# Predicted determinants of nanobody recognition on a bacterial S-adenosylmethionine decarboxylase proenzyme

## The target and its binding site

The target was the S-adenosylmethionine decarboxylase proenzyme from a Chloroflexota bacterium; the sequence used may be a single domain of it. Enzymes of this family supply the decarboxylated S-adenosylmethionine used in polyamine synthesis.

Target sequence: MTRRVIPTPYREKEREALVLGRHLLCEFWECDPQVLNSRRTLLTALRRAVRLSGGTLLGIKSHAFKPYGVSAVALLGESHMSIHTWPELGYAAVDVFTCGTTMDPYRGVEVLRHTLRAGRAIVREVERGPRVGEDG

The binder was a nanobody, a single antibody domain that contacts its target mainly through three loops, CDR1, CDR2 and CDR3. Residues were numbered sequentially along each chain, not by an antibody scheme.

Starting nanobody sequence: QVKLQESGGGLVQPGGSLRLSCASSVPLSDFLRVGWYRQAPGKQRELVAGIIGEFYPTYADSVKGRFTISRDDAKNTVFLQMNSLTTEDTAVYYCNAELISGDDLINYWGQGTQVTVSS

Computed backbone of the complex, before any changes:
């Protein structure tokens, strides 16, 4: 029983690590607290990051928390980009998920790092849907 | 004003190596992306290697495993180490940097350095 047959070696060896998406998980520390607590600035930053990374913006939803913090999520034609902030800690959790090849998620992350003025950033890339094809 | 100055080009035999340098008049951390492009006679300029921020570099398929881009932030300098050169690497090599300016992305270019690979 085969759920899906992967074609012969030339396709299989270059596509053995085929993934459905690339997901960047970012820890931004030492950010500007005023920027982190500004819903308007963060929405502008998300729109800029989407555009400069080659993404297609479909919509943004956001929420400003009390006493501090903002969550914002941009829905993209290529998946999403999100930010959640803790101004009191100078910290933002950012993730950029893309399913296509037209968007460069590292560009999006770097645009956001510049906007937040993060003094320290940790970025991890996670493959989503690794080995879409499979062998029995 | 941002200025980029390349150096290190020259004539080399096939199989040889060269190291290109690009000095920036501003800190490299100001740029979204730094990189190297090349233009061979009669061809369009093409990306050779690039680094977004301090992330992993990307390379054109034709140079993977042979070329290495790196940066020295203390010296505001980007490098391209080119090994196992072939005649098809003959081109003018340009340093490029992308700067975020408000809602725009501004590209800066050096004047180029000639690399010639011939017997």

The site on the target was rich in arginine. Arg48, Arg51, Arg107 and Arg113 gave it positive charge, Glu110 and Glu125 supplied negative charge, and Leu52, Tyr106, Val109, Val111 and Val123 offered hydrophobic surface. In the starting model, the binder's CDR3 placed Glu98 against target Arg107 and Asp103 against target Arg48, while Leu32, Ile52, Phe55 and Ile100 covered less polar ground. Binder Arg33 lay close to target Arg107, a pairing of like charges.

Structures and binding effects alike were calculated from models, and no experiment has yet tested them. Each variant below was compared with the parent, the best-scoring design up to that point.

## CDR1 and CDR2 beside Glu110 and His114

The first variant carried p.Phe31Tyr in CDR1. Phe31 had made only slight contact with the target's Glu110 and His114. The substitution was superior by the score, and the variant became the parent. In its model, the backbone of Tyr31 formed a hydrogen bond to target His114. Because the backbone made this bond, the tyrosine side chain may have helped only indirectly.

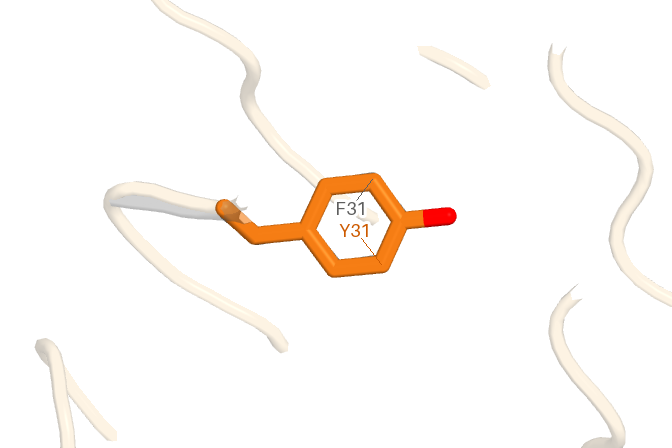
Close-up of p.Phe31Tyr, with the old side chain in gray and the new one in orange; no target residue, which would be blue, is close enough to be drawn. Each close-up shows one of several predicted models, with close polar atoms joined by dashes; a bond that most other predictions lack is treated as absent in the text.

In CDR2, p.Gly53Ser replaced a glycine that grazed target Glu110. The variant scored far below the parent, which was retained. The model gave no dependable placement of the altered binder, so no new contacts could be assigned. Serine is small and polar, and the parent's contacts do not explain so large a fall.

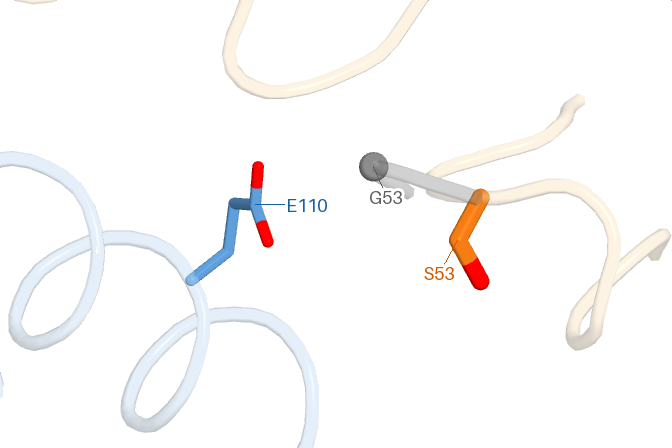
Close-up of p.Gly53Ser laid onto the parent's pose, with target Glu110 drawn.

The next variant combined p.Asp30Glu, p.Ile52Arg, p.Gly53Arg and p.Gly102Ser. In the parent, Asp30 lightly touched target His114, Ile52 lay against Tyr106, Arg107 and Glu110, Gly53 skimmed Glu110, and the backbone of Gly102 hydrogen bonded to Arg48. Together the substitutions were predicted to destabilize the complex strongly, and the parent stood. No trustworthy arrangement emerged from the model. Two added arginines near target Arg107 probably brought unfavorable positive charge, although the four effects cannot be separated.

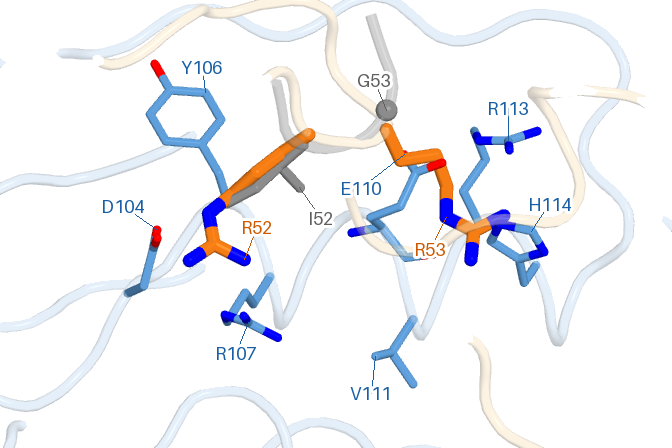
Close-up of p.Ile52Arg and p.Gly53Arg laid onto the parent's pose, with target Asp104, Tyr106, Arg107, Glu110, Val111, Arg113 and His114 drawn.

## CDR3 at Arg107 and the Val111 surface

Attention then passes to p.Glu98Phe in CDR3. Glu98 had formed a salt bridge with target Arg107. By the score the variant was greatly inferior, and the parent was kept. Its position on the target could not be modelled with confidence. Phenylalanine carries no charge and could not have replaced the ionic partner of Arg107, which is the likely reason for the fall.

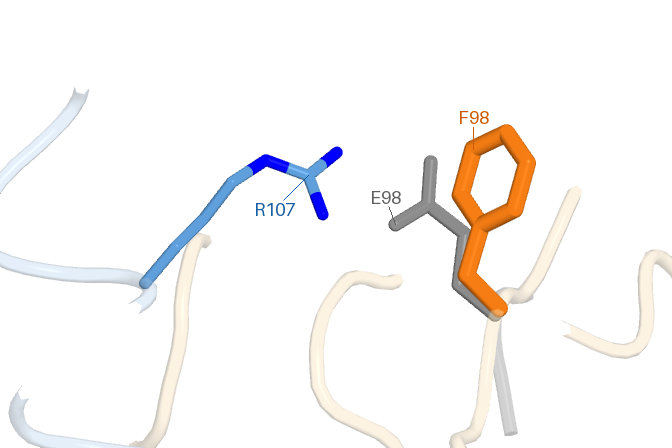
Close-up of p.Glu98Phe laid onto the parent's pose, with target Arg107 drawn.

In CDR1, p.Leu32Asp altered a residue that had rested against target Glu110 and Val111. The substitution was predicted to destabilize the complex severely, leaving the parent in place. The variant had no well-defined modelled interface. Aspartate would have put a negative charge near Glu110 and removed a hydrophobic partner from Val111, a plausible double penalty.

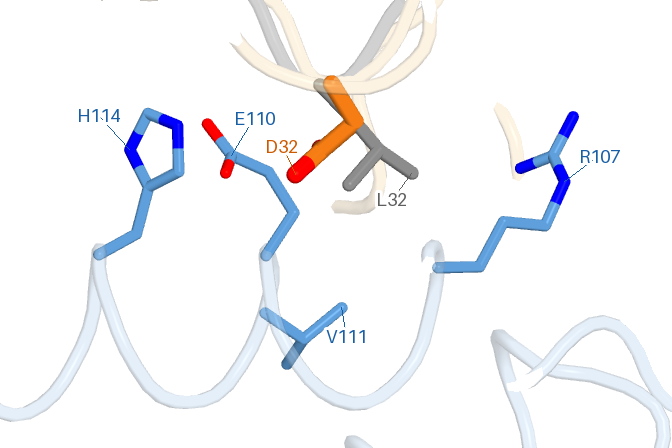
Close-up of p.Leu32Asp laid onto the parent's pose, with target Arg107, Glu110, Val111 and His114 drawn.

Ile100 in CDR3 had covered target Val111 and His114 before p.Ile100Ala shortened it. The variant scored far below the parent, which remained unchanged. Its contacts could not be read reliably from the model. Alanine is also nonpolar but much smaller, so lost hydrophobic surface is the probable cause.

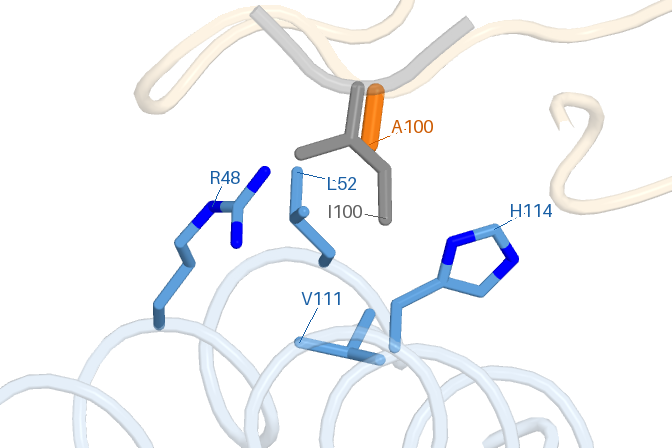
Close-up of p.Ile100Ala, with target Arg48, Leu52, Val111 and His114 drawn.

## Combined substitutions across the three loops

One variant joined p.Tyr31Leu, p.Tyr56Glu, p.Glu98Ala and p.Ile100Arg. The backbone of Tyr31 had hydrogen bonded to target His114, Tyr56 had lain on Tyr106, Glu98 had paired with Arg107, and Ile100 had covered Val111 and His114. The combination was inferior by a wide margin, so the parent was not replaced. The model could not settle on a binding arrangement. Loss of the negative charge at position 98 probably contributed, but the other three substitutions may also have mattered.

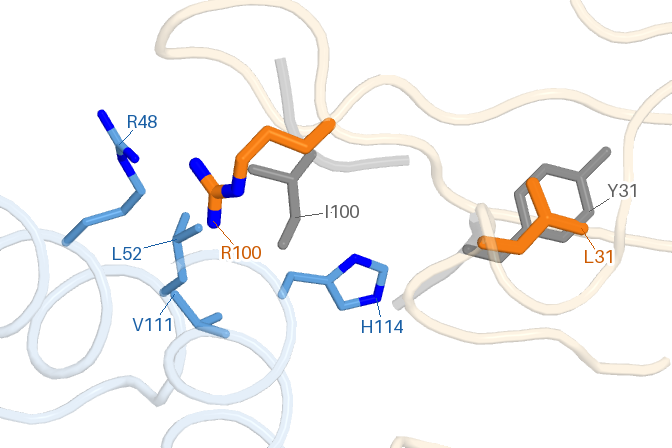
Close-up of p.Ile100Arg and p.Tyr31Leu laid onto the parent's pose, with target Arg48, Leu52, Val111 and His114 drawn.

Another combination comprised p.Tyr31Phe, p.Gly53Leu, p.Asp103Asn and p.Leu105Asp. Tyr31 supplied the backbone hydrogen bond to target His114, and Gly53 only brushed Glu110. Asp103 formed a salt bridge with Arg48 and a backbone hydrogen bond to Arg51, while Leu105 lay against Leu52. This variant was predicted to destabilize the complex markedly, and the parent persisted. No contacts could be assigned with confidence. Asparagine lacks the charge that had paired with Arg48, and aspartate is a poor hydrophobic partner for Leu52; either loss could have contributed.

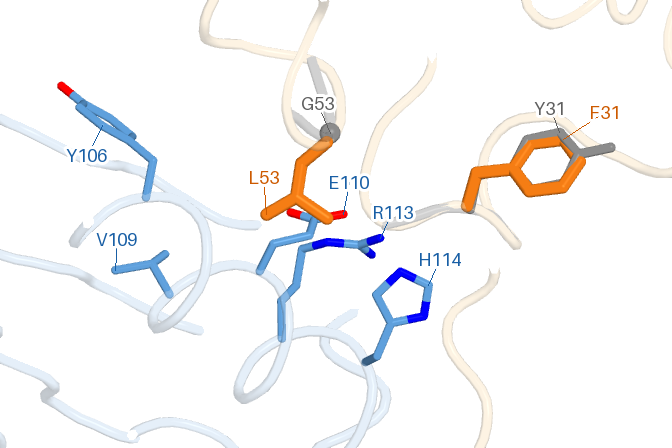
Close-up of p.Gly53Leu and p.Tyr31Phe laid onto the parent's pose, with target Tyr106, Val109, Glu110, Arg113 and His114 drawn.

A further variant contained p.Ser29Pro, p.Gly53Ser, p.Gly102Asp and p.Asp104Gln. Ser29 had touched target Arg113 and His114 lightly, Gly53 had done the same with Glu110, the backbone of Gly102 had bonded to Arg48, and Asp104 had sat at the margin of Arg51. The score dropped far below that of the parent, which was carried forward again. The modelled placement was too uncertain to interpret. Since p.Gly53Ser alone had already produced a large fall in the same parent, it may account for much of this one; the other contributions remain unresolved.

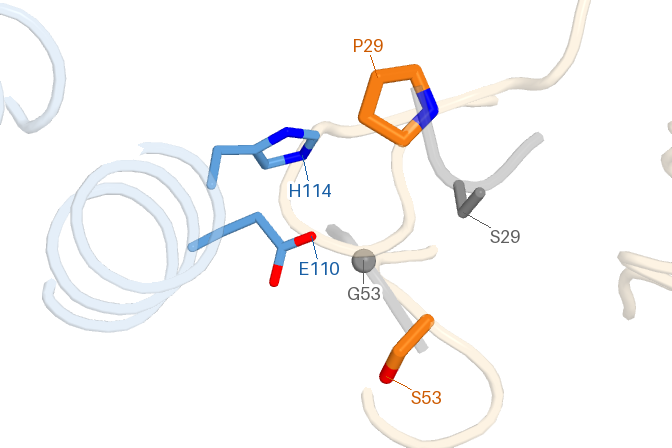
Close-up of p.Gly53Ser and p.Ser29Pro laid onto the parent's pose, with target Glu110 and His114 drawn.

## From Glu110 to Arg48 and Arg51

Position 32 was revisited with p.Leu32Phe. Leu32 still lay against target Glu110 and Val111. The variant was far inferior by the score, and the parent was retained. Its modelled interface was not dependable. Both side chains are hydrophobic, so lost hydrophobic character cannot be the explanation, and the contacts offer no other.

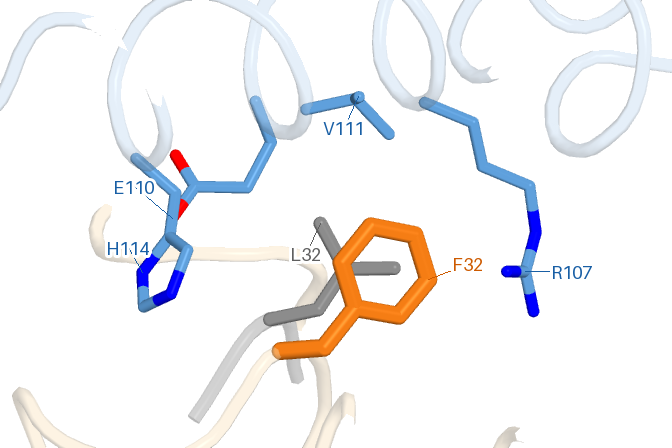
Close-up of p.Leu32Phe, with target Arg107, Glu110, Val111 and His114 drawn.

In CDR2, p.Ile52Val modified the residue covering target Tyr106, Arg107 and Glu110. It was predicted to destabilize the complex, though less drastically than the variants that had lost a reliable placement, and the parent was kept. Val52 still met the same three target residues. Valine is slightly smaller than isoleucine, so a little less buried surface is a reasonable inference.

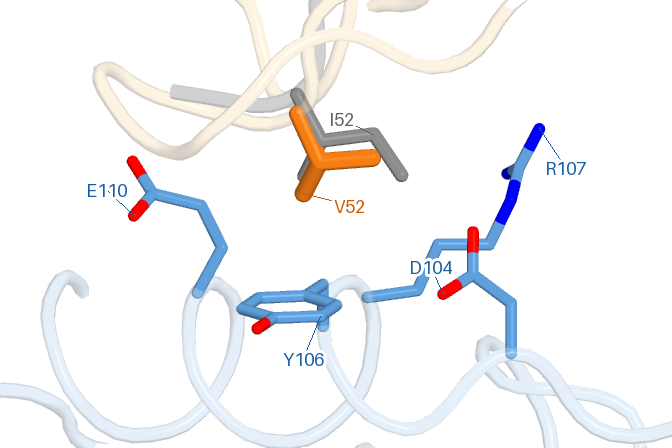
Close-up of p.Ile52Val, with target Asp104, Tyr106, Arg107 and Glu110 drawn.

In CDR3, p.Gly102Tyr changed the side chain at a position whose backbone hydrogen bonded to target Arg48. The variant scored clearly below the parent and was not carried forward. The backbone bond survived in the model, but the tyrosine side chain gained no recorded contact. Its bulk was probably a burden without a compensating interaction.

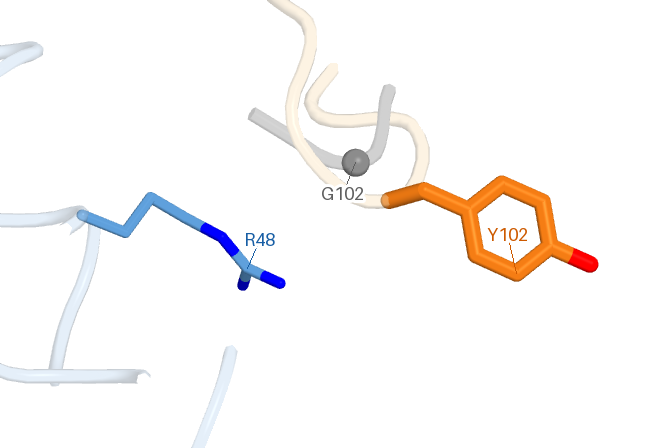
Close-up of p.Gly102Tyr, with target Arg48 drawn.

The neighboring substitution, p.Asp103Gly, affected both the salt bridge with target Arg48 and the backbone hydrogen bond to Arg51. By the score it was greatly inferior, and the parent stayed in place. The model offered no secure interface. Glycine has no charged side chain with which to answer Arg48, a likely reason for the loss.

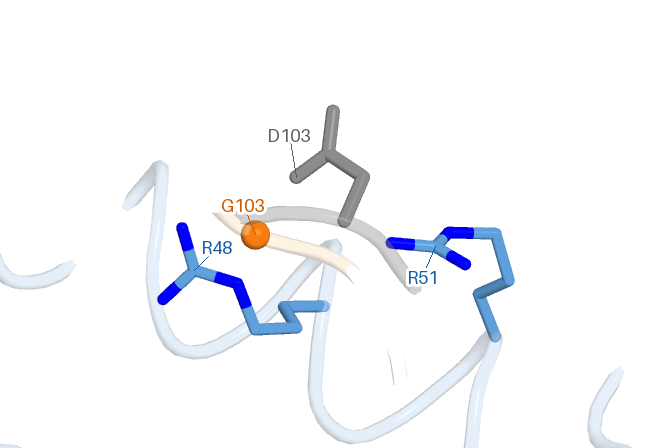
Close-up of p.Asp103Gly, with target Arg48 and Arg51 drawn.

## CDR2 at Tyr106 and Val123, with its neighbors

In CDR2, p.Tyr56Lys replaced an aromatic residue that had lain on target Tyr106. The substitution was predicted to stabilize the complex, and the variant became the new parent. Yet Lys56 had no lasting contact with the target in this model, and the backbone hydrogen bond from Tyr31 to target His114 disappeared. The contacts therefore do not explain the gain.

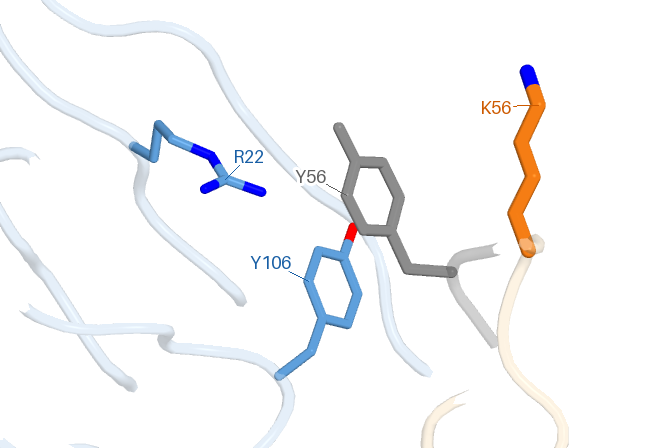
Close-up of p.Tyr56Lys, with target Arg22 and Tyr106 drawn.

Next to it, p.Phe55Tyr altered a side chain set against target Tyr106, Val109 and Val123. The score was essentially level with that of the parent, which was kept. Tyr55 preserved those contacts and added both packing and a hydrogen bond with target Glu110, while a salt bridge between binder Asp104 and target Arg51 was lost. The polar gain and the ionic loss may have offset each other.

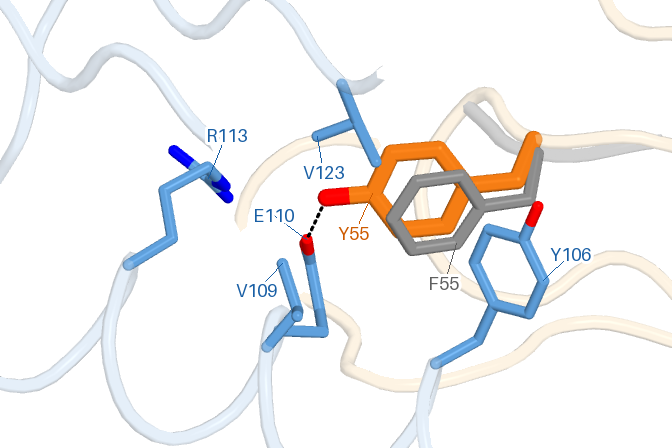
Close-up of p.Phe55Tyr, with the parent binder laid onto the variant's pose and target Tyr106, Val109, Glu110, Arg113 and Val123 drawn.

Also in CDR2, p.Thr58Tyr changed a residue without a stable target contact. The variant was predicted to destabilize the complex greatly, and the parent was unchanged. Tyr58 likewise found no stable partner, and Ile100 no longer lay against target Leu52. That single lost contact seems too little to explain the size of the fall.

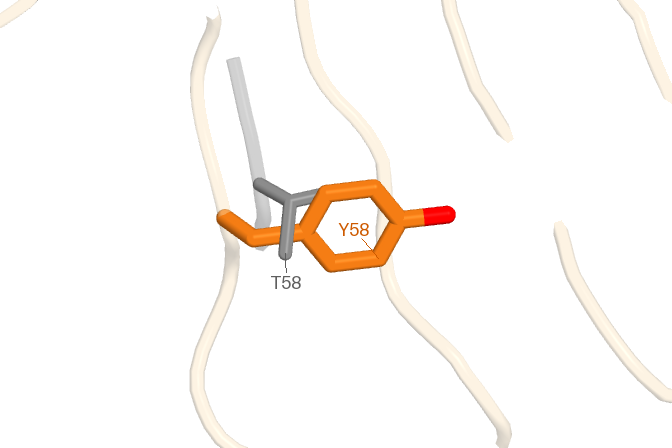
Close-up of p.Thr58Tyr; no target residue is close enough to be drawn.

A four-part variant brought together p.Ile52Gln, p.Phe55Val, p.Glu98Asp and p.Asp103Glu. Ile52 had covered target Tyr106, Arg107 and Glu110, and Phe55 had covered Tyr106, Val109 and Val123. Glu98 had paired with Arg107, and Asp103 had paired with Arg48 while its backbone bonded to Arg51. The variant scored far below the parent, which was retained. No convincing set of contacts was recovered. Both acidic residues kept their charge but changed in length, while positions 52 and 55 lost hydrophobic or aromatic character; any of these changes may have contributed.

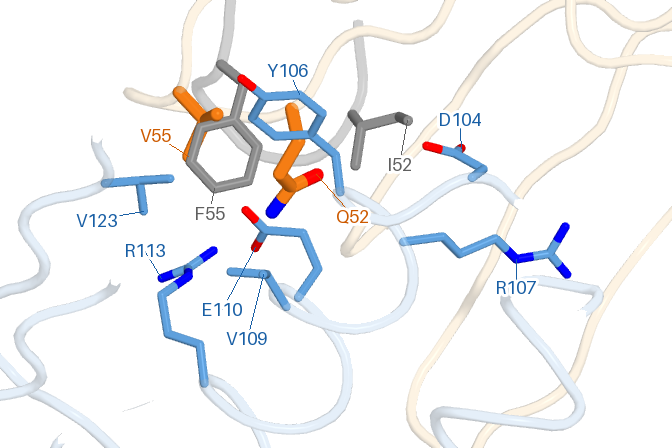
Close-up of p.Phe55Val and p.Ile52Gln, with target Asp104, Tyr106, Arg107, Val109, Glu110, Arg113 and Val123 drawn.

Another variant united p.Tyr31Leu, p.Leu32Phe, p.Phe55Tyr and p.Ile100Leu. In the parent, Tyr31 only skirted target Glu110, Leu32 lay on Glu110 and Val111, Phe55 on Tyr106, Val109 and Val123, and Ile100 on Leu52, Val111 and His114. The combination was superior by the score and became the parent. Leu31 remained peripheral, near Glu110 and His114. Phe32 reached Arg107 as well as its earlier partners, and Tyr55 again added packing and a hydrogen bond with Glu110. Leu100 kept only His114. Elsewhere, Lys56 now lay on Tyr106 and formed a salt bridge with Glu125, despite the like charge of nearby Arg22, whereas Asp104 lost its salt bridge with Arg51. The new polar and ionic contacts may have outweighed the losses, but the gain belongs to the combination: p.Phe55Tyr alone had been neutral, and p.Leu32Phe alone had failed in an earlier parent that still carried Tyr56.

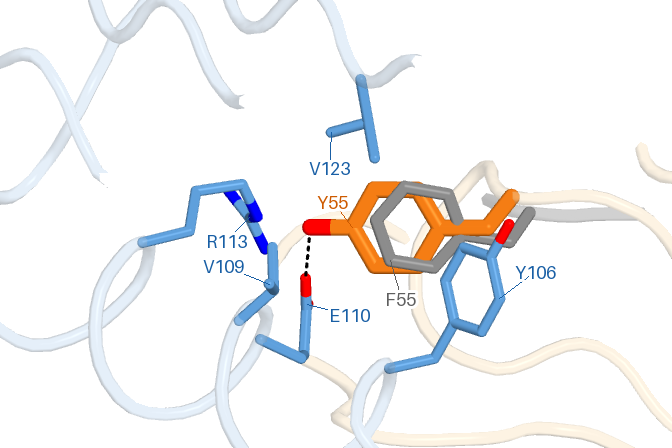
Close-up of p.Phe55Tyr within the combined variant, with target Tyr106, Val109, Glu110, Arg113 and Val123 drawn.

## The best-scoring complex

That four-part variant was the best design overall. It scored far above the starting nanobody, and its modelled interface was held with moderate confidence.

Final nanobody sequence: QVKLQESGGGLVQPGGSLRLSCASSVPLSDLFRVGWYRQAPGKQRELVAGIIGEYKPTYADSVKGRFTISRDDAKNTVFLQMNSLTTEDTAVYYCNAELLSGDDLINYWGQGTQVTVSS

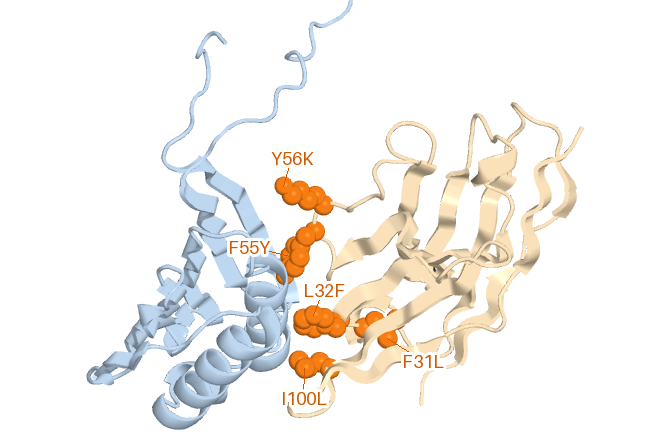
The whole final complex, with the target in pale blue, the binder in pale orange, and the side chains that differ from the start shown as orange spheres.

## What this target wants from a binder

The predictions favored acidic residues facing the target's arginines. Glu98 opposite Arg107 and Asp103 opposite Arg48 were the clearest cases, since an uncharged replacement at either position alone caused a large predicted loss. Swapping their lengths, to aspartate and glutamate respectively, was tried only within a failed combination, so its cost is uncertain.

Hydrophobic side chains were favored around this charged core. Isoleucine suited position 52 better than valine. Position 100 lost heavily with alanine, whereas leucine was accepted in the best combination. Position 32 did poorly with aspartate, while phenylalanine failed alone but appeared in the best design, so its value seems to depend on context. Leu105 lay against target Leu52, and its only replacement, aspartate, was tested in a failed group.

At position 55, an aromatic residue appeared suitable: phenylalanine and tyrosine scored alike, and tyrosine could also bond to target Glu110. Lysine was favored at position 56, where the final model paired it with target Glu125, though its first gain came without that contact. Position 31 was more permissive, with tyrosine better than phenylalanine and leucine accepted in the best combination.

The predictions advised against side chains at Gly53, where serine alone was very costly, and against tyrosine at Gly102 or Thr58. Extra positive charge near Arg107 also looked unwise, though arginines there were tested only in combination. Overall, the modelled site favored a binder with well-placed acids, a snug hydrophobic surface and small residues where the loops leave little room for change.